The target is 5'-methylthioadenosine/S-adenosylhomocysteine nucleosidase from Thermotoga.

Target sequence: MILVLGVFKIEVEPMLKEMEVLEKGRLLKRYYQRGVVGRNEVVVSYGFIGKVEAALVTQAFLDRFNIDAVFLTGNAGGLEGVEVGDVVIGDSYVEYDFETALGDEGIIVSGSEDLEDKVIAYSNREIKTGLIASGDAFVTVKEKAEEIKRRTGALCVDMDSAAVAKVCYENEKKFLAIKTIVDICGRETEEEFRKNYERYGFLSNLILLDVLKKCVF

Starting minibinder sequence: MKFMIDGKPYEVTDDEIEYVMENYDDPFEGFLKVLKKKYGVELDPNERKIFYLIAMEIADQAEDDKAAQ

All structures and binding effects described here are computed predictions, not measurements.

## Design 1

The predicted consequence of E57->Q in the binder's third helix is stronger binding. Both side chains rest against target I49, but the glutamate also sits near the negative charge of target E53. The neutral amide probably relieves that repulsion. This becomes the working design.

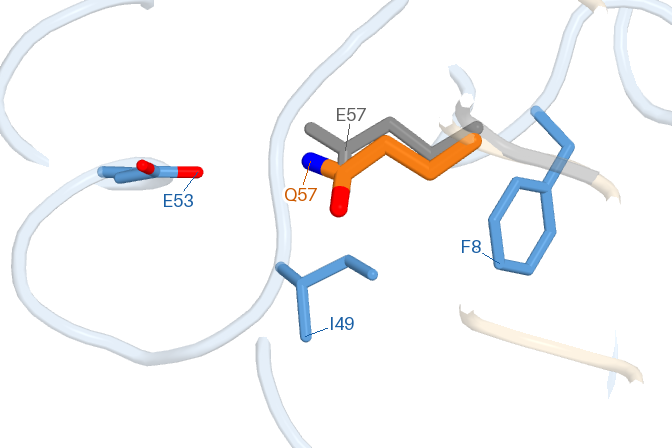
E57->Q beside target F8, I49 and E53, with the old side chain gray, the new one orange and target residues blue. The close-ups each come from a single predicted structure, whose polar contacts are dashed; the text counts only contacts that most of the models share.

## Design 2

After I5->M, F28->W, N46->Q and Q57->F, the binder is expected to gain affinity over the working design. F57 reaches beyond target I49 to F8, G47 and F48, a largely nonpolar patch that suits an aromatic ring. M5 brings the first strand against target I49 and M159, Q46 hydrogen-bonds to the backbone of target E188, and W28 lies against target R194 as F28 does. Binder D6 also gains a hydrogen bond to the backbone of target F138. No edit can be credited alone, and all four carry forward.

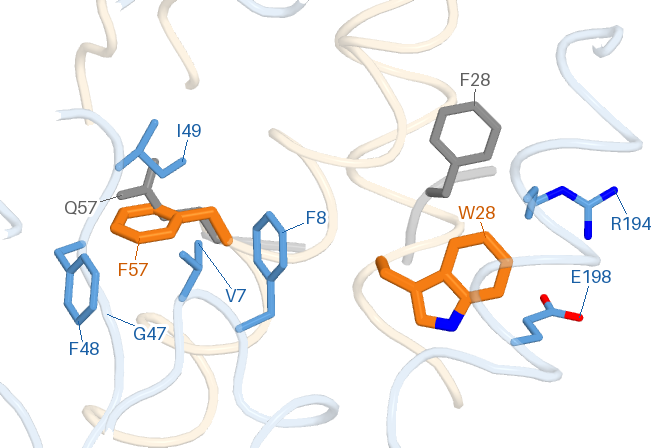
Q57->F and F28->W, with target F8, G47, F48, I49 and R194.

## Design 3

Consider F3->M and F57->P. Relative to the working design, predicted affinity is sharply lowered. P57 loses target G47 and F48, while the first strand lets go of target I49 and M159. Proline also lacks a backbone NH, so it may distort the third helix. Neither edit stays.

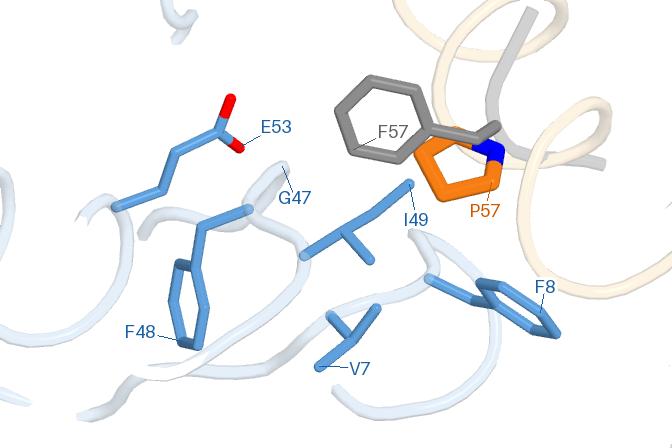
F57->P, with target F8, G47, F48 and I49.

## Design 4

As far as modelled binding goes, W28->Q with V41->K is beneficial. Both lie in the binder's second helix, where position 41 has no lasting target contact before or after. Q28 gives up the ring's contact with target R194, and neighbouring binder E29 forms a salt bridge to that arginine, perhaps because it now has room. Both edits are kept.

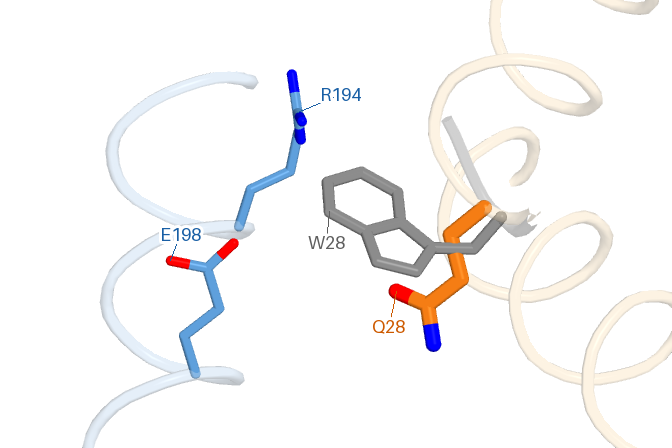
W28->Q, with target R194 and E198.

## Design 5

Put simply, E29->Y and L32->E are predicted to make the binder stick much less tightly. Neither new side chain engages the target, and the salt bridges from binder E29 to target R194 and binder K36 to target E190 disappear, along with binder M5's packing. Binder D26 and Q28 pick up target R194, apparently without compensating. The edits are dropped.

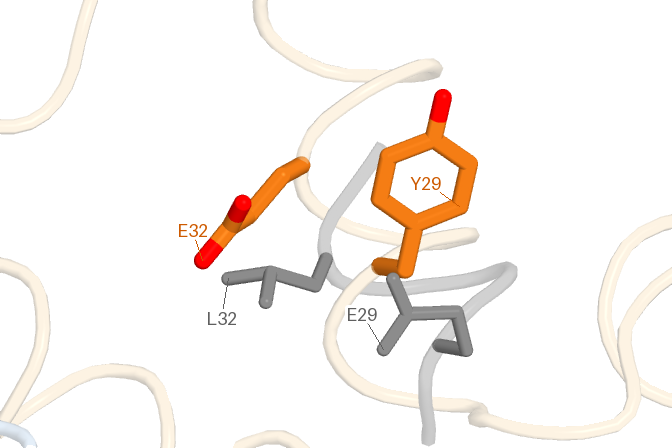
E29->Y and L32->E, with the old binder overlaid on the new pose.

## Design 6

Versus the working design, the combination of Q46->L, R48->K and Y52->F is computed to bind worse. L46 trades the hydrogen bond to the backbone of target E188 for packing against target F138 and T140. K48 and F52 retain their predecessors' partners, so the lost bond is a plausible cause, though it is not isolated. The working design stands.

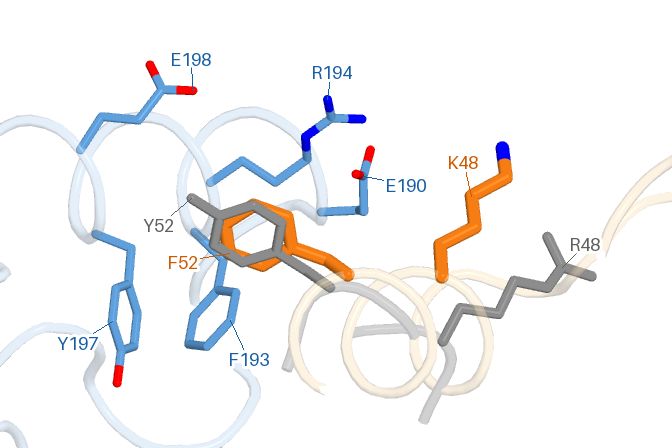
Y52->F and R48->K, with target E190, F193, R194 and Y197.

## Design 7

The expected consequence of Q46->R, R48->V, F57->Y and E63->L is weaker binding. R46 loses the hydrogen bond to target E188 and only grazes target T140. Y57 keeps the ring's contacts and adds a hydrogen bond to the backbone of target G47, V48 still meets target E190, and position 63 is disengaged in both models. Position 46 is again a suspect, and nothing carries forward.

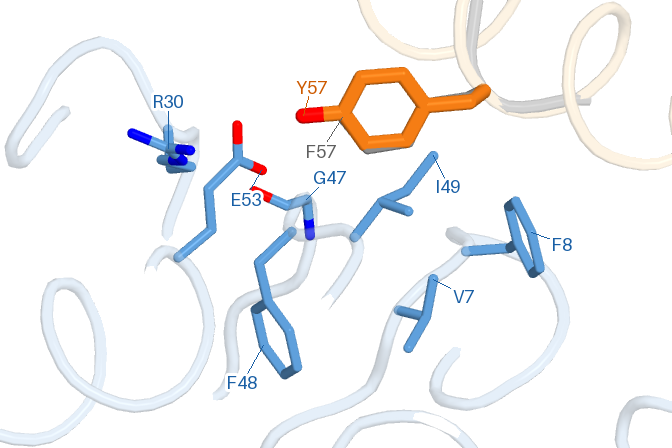
F57->Y, with target F8, G47, F48 and I49.

## Design 8

After M5->W, M56->W, F57->S and D65->W, the binder shows a large predicted loss of affinity. Serine seems too small and polar for the patch around target F8 and I49, which it scarcely reaches. W5 and W56 find hydrophobic partners, but W65 finds none, and binder Y52 and L53 both lose target Y197, possibly crowded out by W56. All four are discarded.

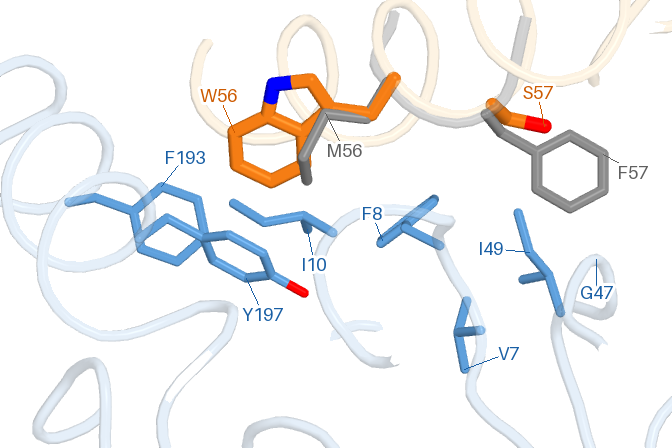
F57->S and M56->W, with target F8, I49, F193 and Y197.

## Design 9

Consider K37->E. Computed affinity is neither appreciably raised nor lowered. This second-helix position makes no persistent target contact with either charge, which probably explains the tolerance. The working design keeps K37.

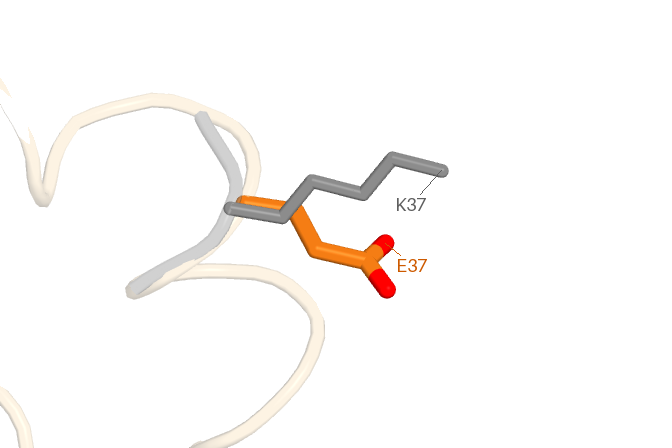
K37->E, with no target residue near enough to draw.

## Design 10

For predicted binding, K33->E, R48->W and I58->V are together about neutral. Positions 33 and 58 stay off the interface, and W48 leans on target E190 as the arginine does, suggesting that a positive charge is dispensable there. The edits are not adopted.

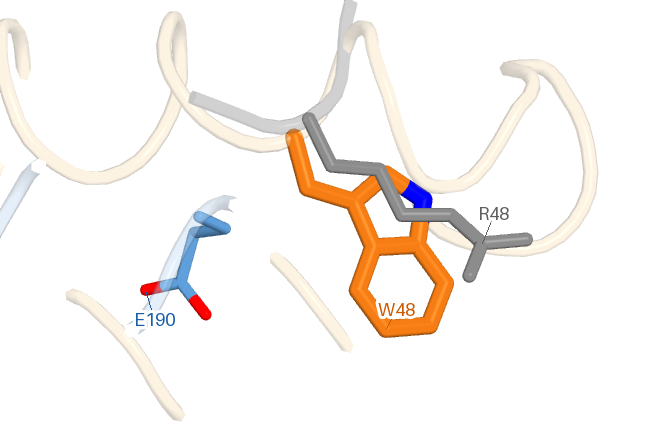
R48->W, with target E190.

## Design 11

Put simply, Y52->D is expected to make the binder stick less tightly. The tyrosine lies across F193, R194 and Y197 on a target helix. Aspartate forms a salt bridge with target R194, but binder E29 loses its own. D52 also gives up target Y197 and puts negative charge near target E190, so this surface appears to prefer a ring. Y52 stays.

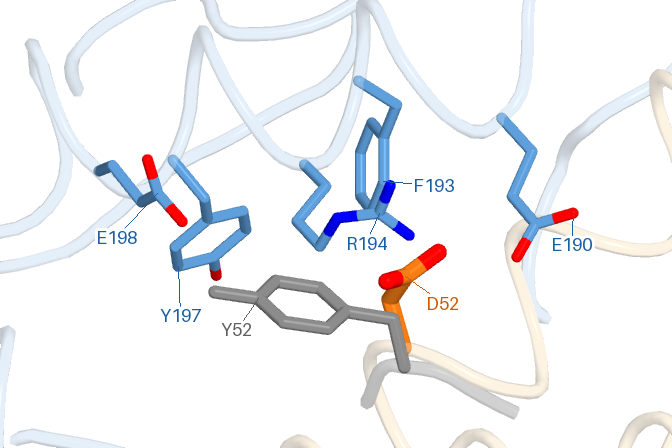
Y52->D, with target E190, F193, R194 and Y197.

## Design 12

Versus the working design, a binder with K36->T, K49->R, L53->A and F57->N is modelled to bind far worse. A53 loses the aromatic target residues F8, F193 and Y197, and N57 loses target G47 and F48. T36 forfeits the salt bridge to target E190, while R49 keeps the one to target D183 but loses the hydrogen bond to target E188. Any of these could contribute, and the set is dropped.

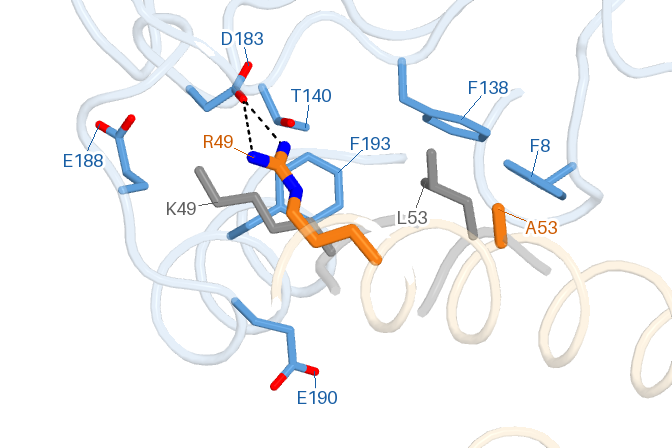
K49->R and L53->A, with target F8, F138, D183, E188 and F193.

## Design 13

The computed consequence of M56->Y and D64->W is greatly weakened binding. W64 still touches target Y46 but cannot form the aspartate's salt bridge to target K9. Y56 keeps the methionine's partners, yet binder L53 loses target F193 and Y197, as it does alongside W56, again hinting at crowding. Neither edit is kept.

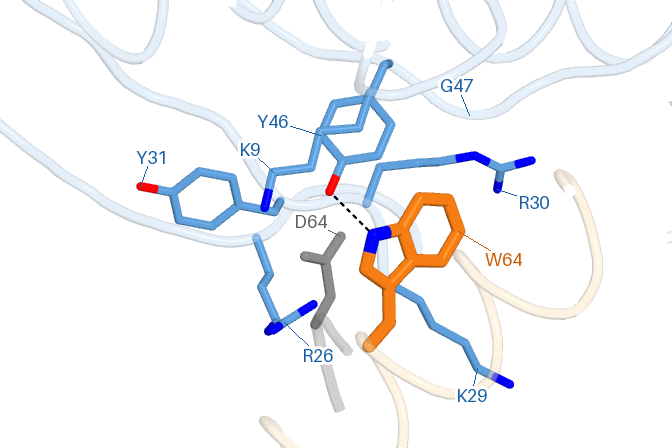
D64->W, with target K9, R26, R30, Y46 and G47.

## Design 14

After V34->I, F51->L and I58->V, the binder is predicted to gain affinity. None of these helical positions holds a target contact before or after, so contacts do not explain the gain. Altered packing within the binder is one possibility. All three enter the working design.

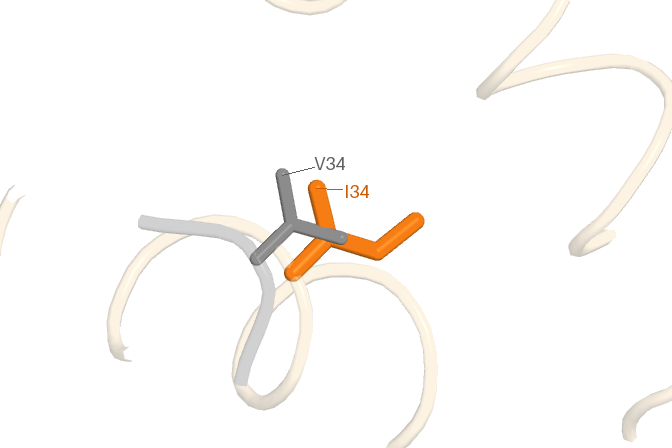
V34->I, with no target residue close enough to show.

## Design 15

Consider L32->Q and M56->G. Expected affinity falls far below the working design's. Glycine removes the side chain spanning target F8 and Y197 and may loosen the helix. Q32 loses a glancing contact with target R194, and binder F3 and M5 come away from target I49. Both edits are rejected.

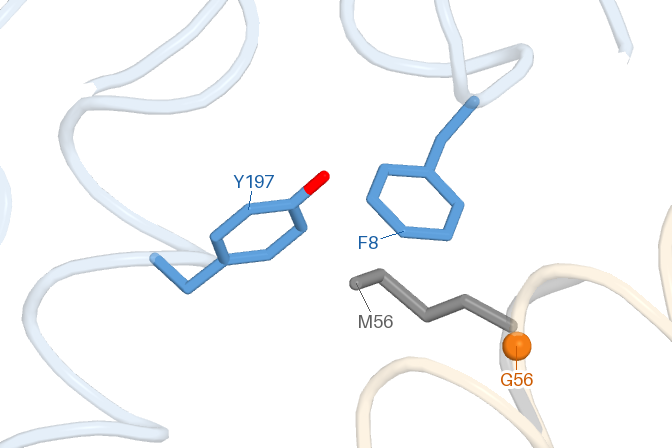
M56->G, with target F8 and Y197.

## Design 16

As far as predicted binding goes, D60->T with E63->F is strongly detrimental. In the working design, D60 hydrogen-bonds to the backbone of target K9, and E63 pairs with its charge. T60 moves to target Y46, F63 merely brushes the lysine, and binder D64 loses its salt bridge to it too. Dismantling this acidic cluster is the likely cause, and the edits are not kept.

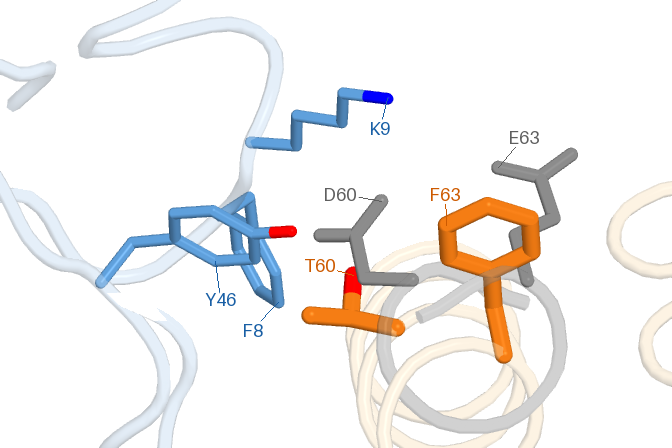
D60->T and E63->F, with target F8, K9 and Y46.

## What the predictions favor

The best overall is design 14, predicted to bind far better than the start, with a confidently modelled interface.

Final sequence: MKFMMDGKPYEVTDDEIEYVMENYDDPQEGFLKILKKKYGKELDPQERKILYLIAMFVADQAEDDKAAQ

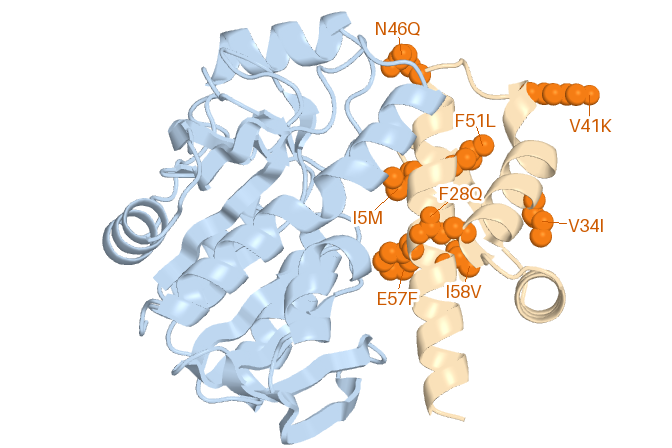
The final complex, with the target pale blue, the binder pale orange and side chains that differ from the start as orange spheres.

The predictions favor a hydrophobic face on the binder's third helix: a ring at 52, leucine at 53, flexible methionine at 56 and phenylalanine at 57. Together these cover target F8, I49, F138, F193 and Y197, with binder F3 and M5 adding to the packing around target I49.

Polar contacts flank that face. At one end, the models favor binder Q46 and K49 for the backbone of target E188, with salt bridges from binder K49, K36 and E29 to target D183, E190 and R194, respectively. At the other, they favor acidic binder residues at 60 and 63 to 65, facing target K9 and R26.

Single edits argue against negative charge at binder positions 52 and 57. Combined edits suggest, less directly, avoiding small or helix-breaking residues at 53, 56 and 57, bulky rings at 56, polar replacements for L32, and loss of Q46 or the acids around target K9.